# Stepwise replacements in a minibinder against a DUF2267 protein

The target is a DUF2267 domain-containing protein from Chloroflexota; the sequence used may be one domain of it.

Target sequence: MAEHPFNFEQIRHQAQENALAYLLASVVYFKEQGHSPHQFIAGLGNILAPGWKELKNHGAEVVMDTLALHIVSLGGTLVAKVGDDALAFATFAHLPPSDVLKSFGLTRNEADAIWDIFKPIATSLKLWYTWSREQDEVTFKLSRTRLLAE

The binder is a helical minibinder of 76 residues.

Starting binder: MIEEIIEILKELIKILDKLQEETWKKVRKKEKKGEPPTPKDKKILFELEELISKVVKALDEAEEEEEEEEEEEEEE

Predicted complex (target, then binder):
Amino acid sequence: MAEHPFNFEQIRHQAQENALAYLLASVVYFKEQGHSPHQFIAGLGNILAPGWKELKNHGAEVVMDTLALHIVSLGGTLVAKVGDDALAFATFAHLPPSDVLKSFGLTRNEADAIWDIFKPIATSLKLWYTWSREQDEVTFKLSRTRLLAE
Amino acid sequence: MIEEIIEILKELIKILDKLQEETWKKVRKKEKKGEPPTPKDKKILFELEELISKVVKALDEAEEEEEEEEEEEEEE
Repeated sequence: MAEHPFNFEQIRHQAQENALAYLLASVVYFKEQGHSPHQFIAGLGNILAPGWKELKNHGAEVVMDTLALHIVSLGGTLVAKVGDDALAFATFAHLPPSDVLKSFGLTRNEADAIWDIFKPIATSLKLWYTWSREQDEVTFKLSRTRLLAE
Repeated sequence: MIEEIIEILKELIKILDKLQEETWKKVRKKEKKGEPPTPKDKKILFELEELISKVVKALDEAEEEEEEEEEEEEEE
């Protein structure tokens, strides 16, 4: 009756590590090819954007809720989050962890290219998107009111 | 002259965005301490976004006027 030797926490933790590792490995690979990791990651976002289509016509806060789940799933710690239909902010800490960065040979600035994955997704939902980092914290912002023309 | 207006609007957007960021830092600090942010702090975030949106619209209109003036000058 046991179907496999792994419990939910083992699987959850491994999935979190895998997801972050695959993204960071992609950054390393593209950097080694002499290409822009930002362009590659944005390309991944374009491919993923149709999967978010059910959030079309939802406000900034609802979309940020989904984005926040993605960040927490990668191992981020939620520091603060606020929003309504027009504007949403969320700040996370501890992502990527310093030891993971060292194992990939990446600076924090180089690894932060992964946040560009949400730009095409937000654009497809008619939301203005930016991210910024302050030391160990990364902040995401979504706005419906700043996006003027489509 | 229109070019100067465009630069002023761009600078204004930067100033407003920075003020919004500073307000977000206040909210963030309170949440890290386990304190609820005040309704006033949250209101400022959203009011600044509304104002920024208006300035962005004004910038778009000014840039459109600049393009029209350049087209008229090229016909000379």

The target's site is mostly strand surface, with Val82, Leu87 and Phe89 among the charged Asp84, Glu134, Glu137 and Lys141, and helical Arg146 alongside. All structures and outcomes here come from computational prediction, with nothing measured in an assay. Each step alters the working design, the best binder so far, and is compared with it.

## Step 1: E31K and L45A

Binder Glu31 rests against target Ala80, and binder Leu45 against target Phe89. According to the structural model, this pair greatly decreases binding. No reliable pose emerges. Shortening Leu45 may uncover Phe89, but the charge reversal could also matter. Neither replacement is kept.

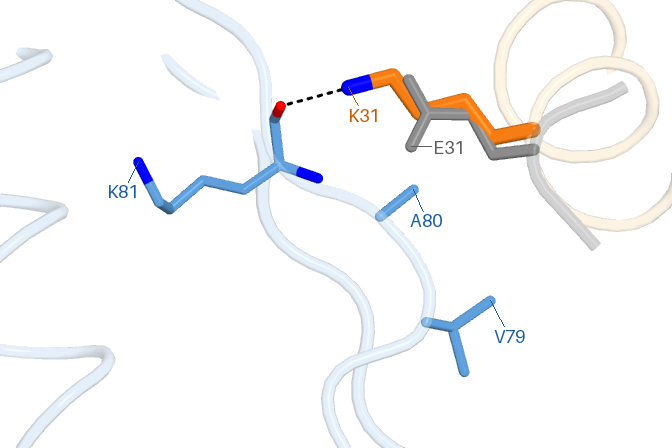
E31K near target Val79, Ala80 and Lys81, with the old side chain gray, the new orange and target residues blue. In every panel, a dashed line is a polar contact in that particular model; a bond that most other predictions lack is treated as absent in the text.

## Step 2: Q20F and K57Q

Binder Gln20 lies against target Phe89 and hydrogen-bonds to Lys141 and Arg146; binder Lys57 grazes target Leu148. In this binder, the pair sharply reduces predicted binding. Phe20 meets Phe89 and Lys141 without hydrogen bonding, and Gln57 makes no lasting contact. The pose shifts, costing binder Asp17 and Glu49 polar contacts. Losing the amide at 20 is a plausible cause, and both replacements are dropped.

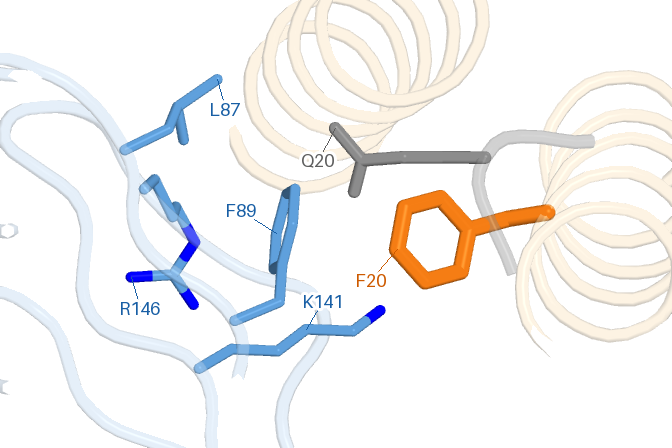
Q20F with target Leu87, Phe89, Lys141 and Arg146.

## Step 3: R28G and E49L

Binder Arg28 touches target Val79 and Thr91 and pairs with Glu134 and Glu137. Binder Glu49 touches target Leu87, hydrogen-bonds to Ser143 and Thr145, and pairs with Arg146. With both replaced, the binder is expected to bind much more loosely. The model finds no dependable pose, perhaps because each helix loses a charged anchor. The working design stands.

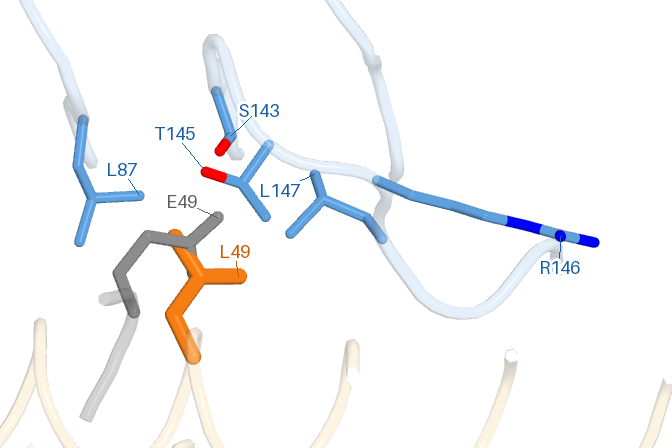
E49L with target Leu87, Ser143, Thr145 and Arg146.

## Step 4: K42M

Binder Lys42 lies against target Val82. The K42M variant shows improved predicted binding. Met42 keeps that contact, and an uncharged, greasy chain probably suits valine better. Binder Gln20 gains target Leu87, while Glu49's packing against target Arg146 and Ser53's hydrogen bond to the target backbone lapse. This becomes the working design.

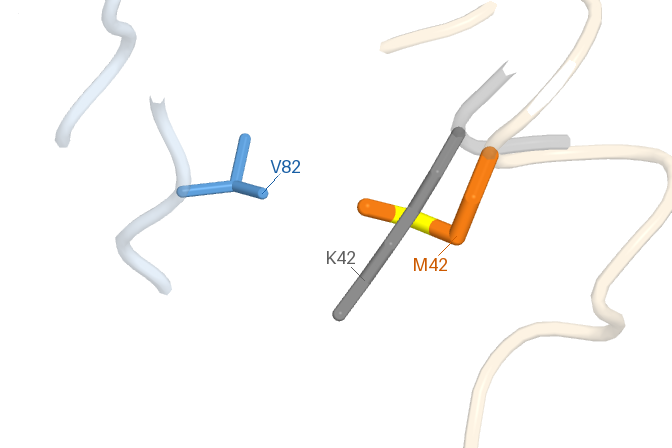
K42M beside target Val82.

## Step 5: E49A and D60E

Binder Glu49 retains its polar links to target Ser143, Thr145 and Arg146, while binder Asp60 only brushes target Leu148. The model's verdict is that this variant binds far worse. No credible pose results. Removing the well-connected carboxylate at 49 seems the likelier cause, and the pair is set aside.

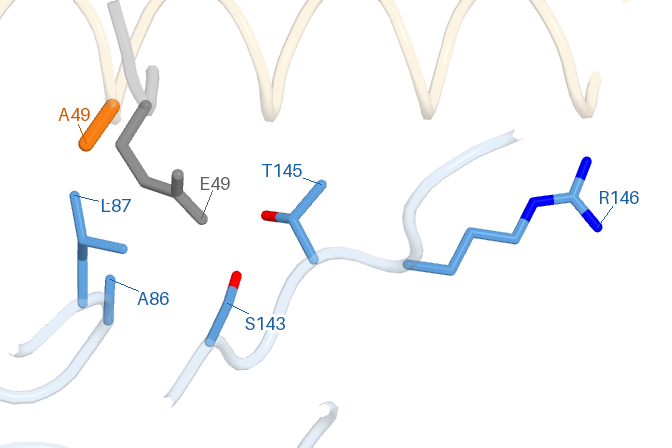
E49A with target Leu87, Ser143, Thr145 and Arg146.

## Step 6: E49A

The same binder glutamate, with the same target partners, is now replaced alone. The variant probably binds much less strongly, the model indicates. Again there is no reliable pose, so E49A suffices to explain step 5. Alanine offers neither the charge nor the reach to engage target Arg146. Glu49 stays.

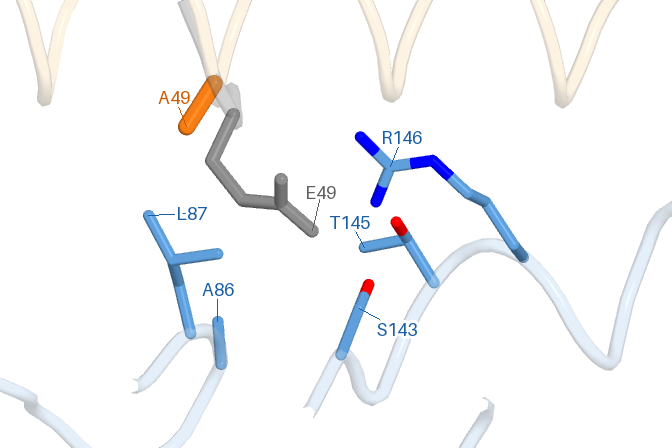
E49A laid onto the earlier pose, with target Leu87, Ser143, Thr145 and Arg146.

## Step 7: K18R

Binder Lys18 has no persistent target contact. According to the structural model, K18R leaves binding essentially unaffected. Arg18 has none either, though binder Val56 now meets target Arg146. Exchanging basic residues away from the interface seems to matter little, and Lys18 stays.

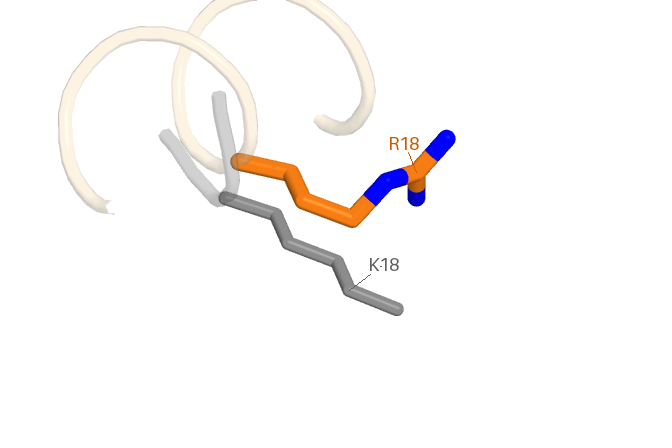
K18R, with no target residue close enough to draw.

## Step 8: I52V

Binder Ile52 leans on target Arg146. In this binder, I52V reduces predicted binding. Val52 only skims target Thr145. One carbon shorter, it apparently cannot reach the arginine, so Ile52 is retained.

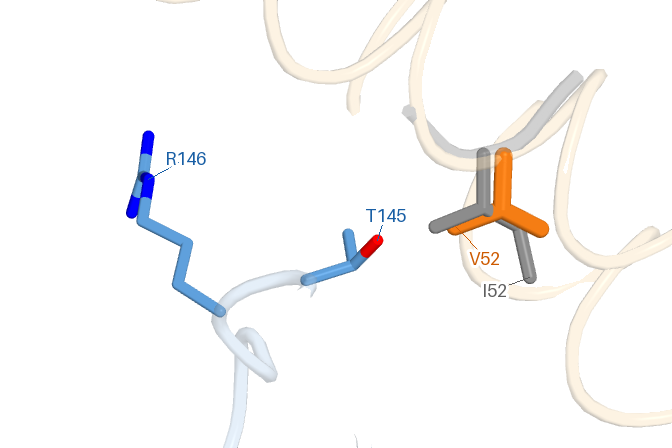
I52V with target Thr145 and Arg146.

## Step 9: Q20V

Binder Gln20 touches target Leu87 and Phe89 and hydrogen-bonds to Lys141 and Arg146. With valine there, the binder is expected to hold the target far more loosely. No trustworthy pose appears. Together with step 2, this suggests that the position needs a polar tip for its basic neighbours. Q20V is discarded.

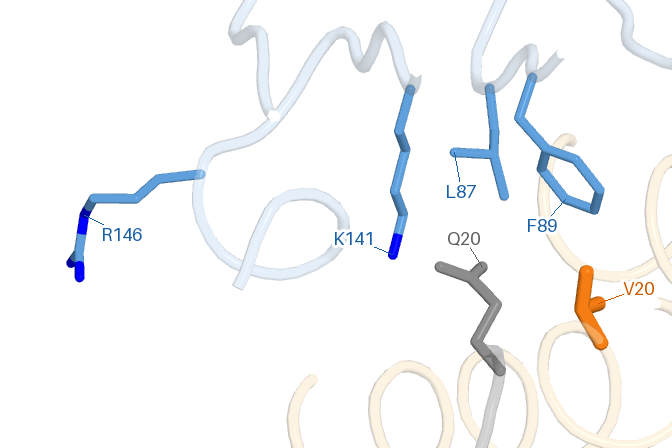
Q20V with target Leu87, Phe89, Lys141 and Arg146.

## Step 10: I8R and F46K

Binder Ile8 makes no lasting target contact; binder Phe46 covers target Val82, Gly83, Asp84 and Leu87. This variant shows improved computed binding. Arg8 remains off the interface, whereas Lys46 keeps Leu87 and forms a salt bridge with Asp84. Binder Met42 spreads onto target Gly83 and Leu87, and binder Pro37 reaches target Val82, although Glu49's bond to target Thr145 goes. The new charge pair is the likely benefit, but it is not tested alone. Both replacements carry forward.

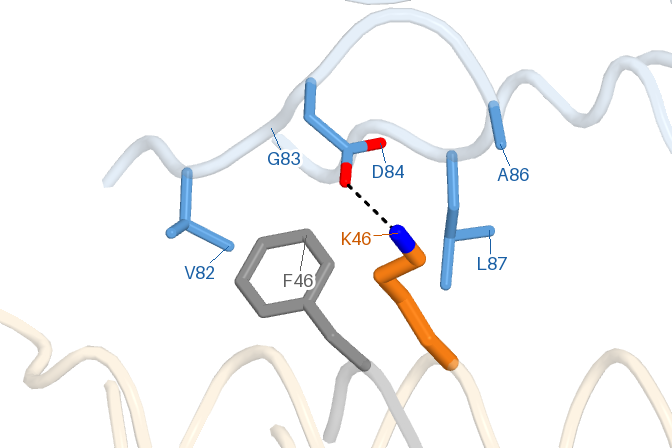
F46K with target Val82, Gly83, Asp84 and Leu87.

## Step 11: Q20E and W24Y

Binder Gln20 touches target Phe89 and hydrogen-bonds to Lys141. Binder Trp24 spans target Ala80 to Val82, Phe89, Ala90 and Thr139, and hydrogen-bonds to Thr91. The prediction is that this variant binds better. Glu20 keeps Phe89 and forms a salt bridge with Lys141. Tyr24 retains Val82, Phe89, Thr139 and the Thr91 bond, while binder Glu31 gains a hydrogen bond to target Lys81's backbone. The added charge, the smaller ring or both may help. Both enter the working design.

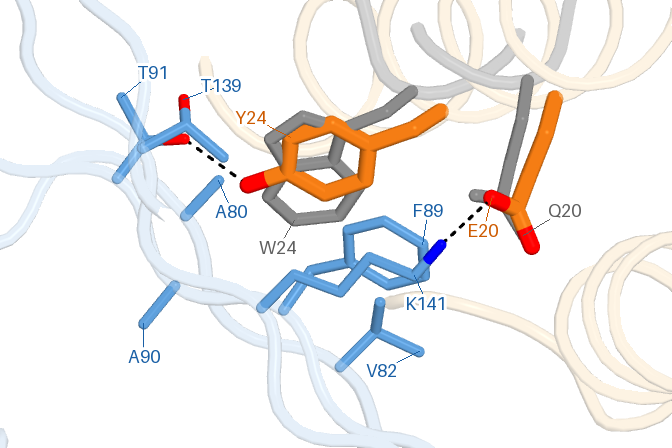
Q20E and W24Y with target Val82, Phe89, Thr91, Thr139 and Lys141.

## Step 12: L45Y

Binder Leu45 sits against target Phe89. In the model, the L45Y variant probably binds far less strongly. Tyr45 touches target Val82, Leu87 and Phe89, but binder Met42 and Lys46 both lose Leu87. The bulky ring appears to crowd out its neighbours, and Leu45 stays.

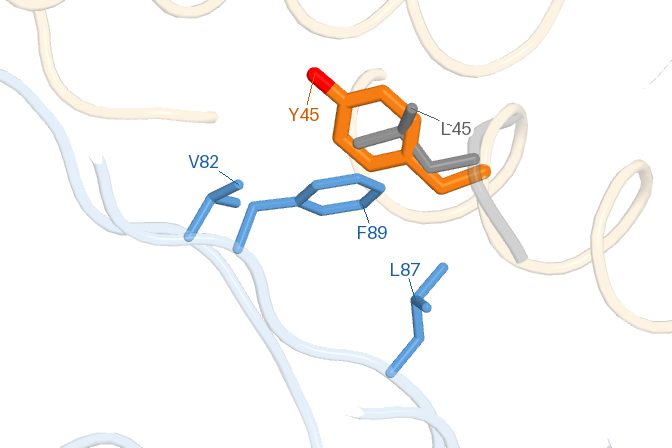
L45Y with target Val82, Leu87 and Phe89.

## Step 13: L45E and D60E

Binder Leu45 again starts against target Phe89, while binder Asp60 grazes target Ala149 and Glu150. According to the structural model, the pair greatly decreases binding. No pose is dependable. Burying a carboxylate against a hydrophobic patch is probably costly, though D60E's share is unknown. Neither is kept.

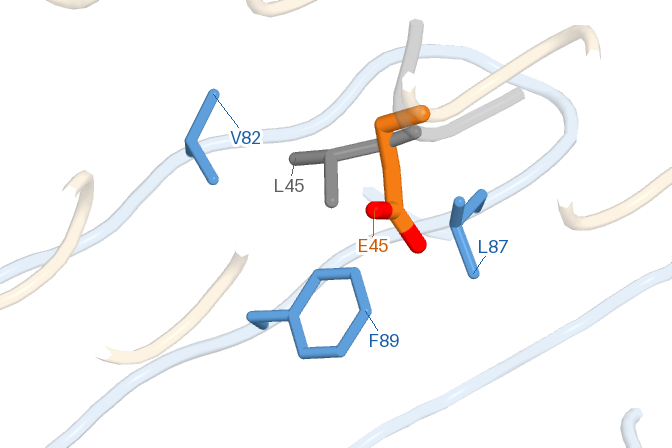
L45E laid onto the earlier pose, with target Val82, Leu87 and Phe89.

## Step 14: R28F and K46E

Binder Arg28 touches target Ala80 and Thr91 and pairs with Glu134 and Glu137; binder Lys46 touches target Leu87 and pairs with Asp84. In this binder, the replacements strongly reduce predicted binding. Phe28 meets Val79 and Ala80 but forms no salt bridge, and Glu46 puts negative charge beside Asp84. Either could explain the decline, and both are dropped.

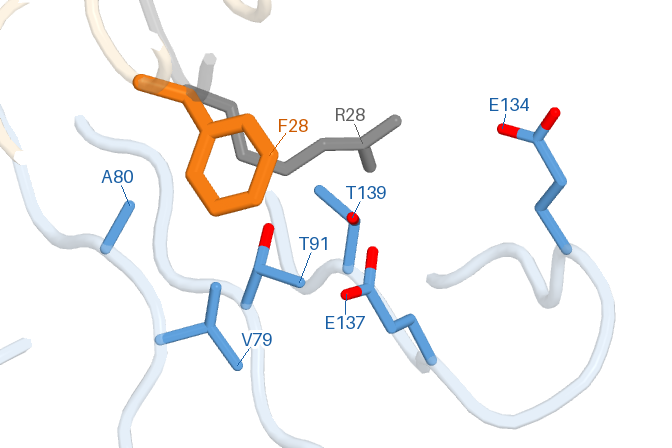
R28F with target Val79, Ala80, Glu134 and Glu137.

## Step 15: K14R and T38S

Neither binder Lys14 nor Thr38, in the loop, touches the target consistently. With both replaced, the binder is expected to bind more loosely. The new residues also stay clear, so direct contacts do not explain this. The loop may shift, since binder Pro37 loses target Val82 and binder Met42 loses target Gly83 and Asp84. The working design stands.

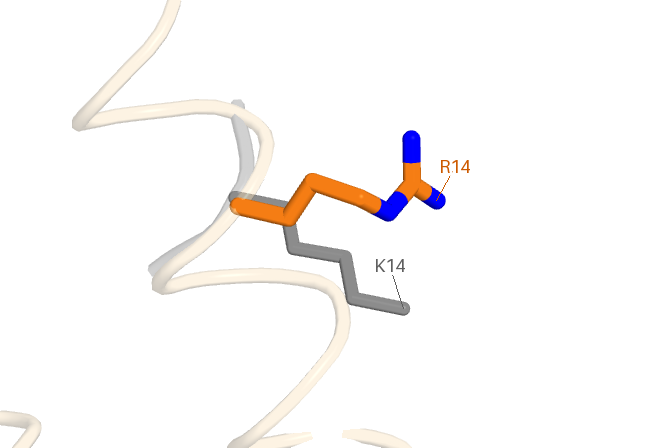
K14R, with no target residue near enough to show.

## Step 16: D17Q and E49A

Binder Asp17 and Glu49 both pair with target Arg146; Glu49 also engages target Leu87, Lys141 and Ser143. This variant shows greatly reduced predicted binding. Gln17 just brushes target Leu147 and Leu148, and Ala49 keeps only Leu87. Binder Asp60 picks up Arg146, apparently without compensating. E49A was damaging alone, so D17Q's effect is unresolved. Neither is adopted.

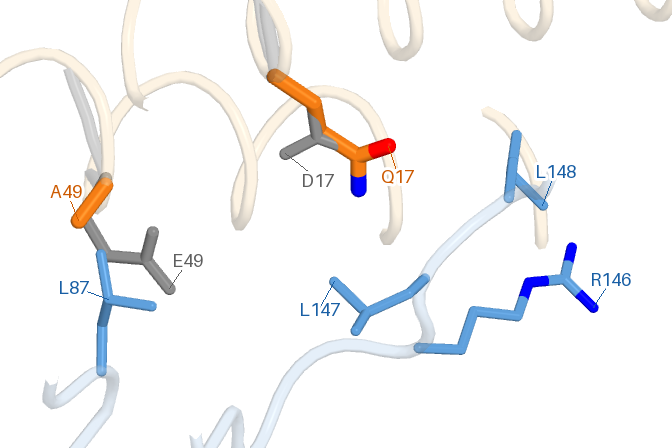
D17Q and E49A, the old binder laid onto the new pose, with target Leu87, Arg146, Leu147 and Leu148.

## What the target wants from a binder

The best design comes from step 11 and carries I8R, Q20E, W24Y, K42M and F46K. Its modelled interface is confident, and it is predicted to bind far better than the start.

Final binder: MIEEIIERLKELIKILDKLEEETYKKVRKKEKKGEPPTPKDMKILKELEELISKVVKALDEAEEEEEEEEEEEEEE

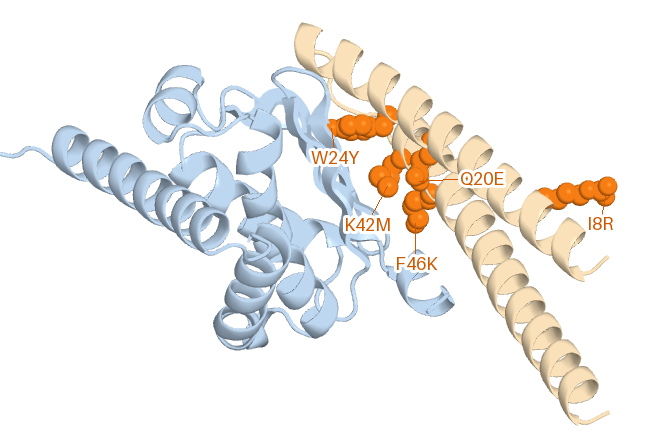
The final complex, with the target pale blue, the binder pale orange and side chains differing from the start as orange spheres.

The predictions favor a hydrophobic centre flanked by matched charges. Binder Tyr24, Met42 and Leu45 cover the target's Val82, Leu87 and Phe89 patch. Position 24 accommodates an aromatic that can hydrogen-bond to target Thr91, 42 prefers methionine to lysine, and 45 suits a medium aliphatic chain.

On one flank, binder acids at 17, 20 and 49 face target Lys141 and Arg146, supported by Ile52. Glu49 has the clearest evidence of being needed. Elsewhere, binder Lys25, Arg28 and Lys32 meet target Glu134 and Glu137, and binder Lys46 meets target Asp84.

The predictions argue against nonpolar residues at 20 or 49, tyrosine at 45 and a shorter chain at 52. With less certainty, because these replacements came in pairs, they also disfavor alanine or glutamate at 45, losing Arg28 and placing an acid at 46.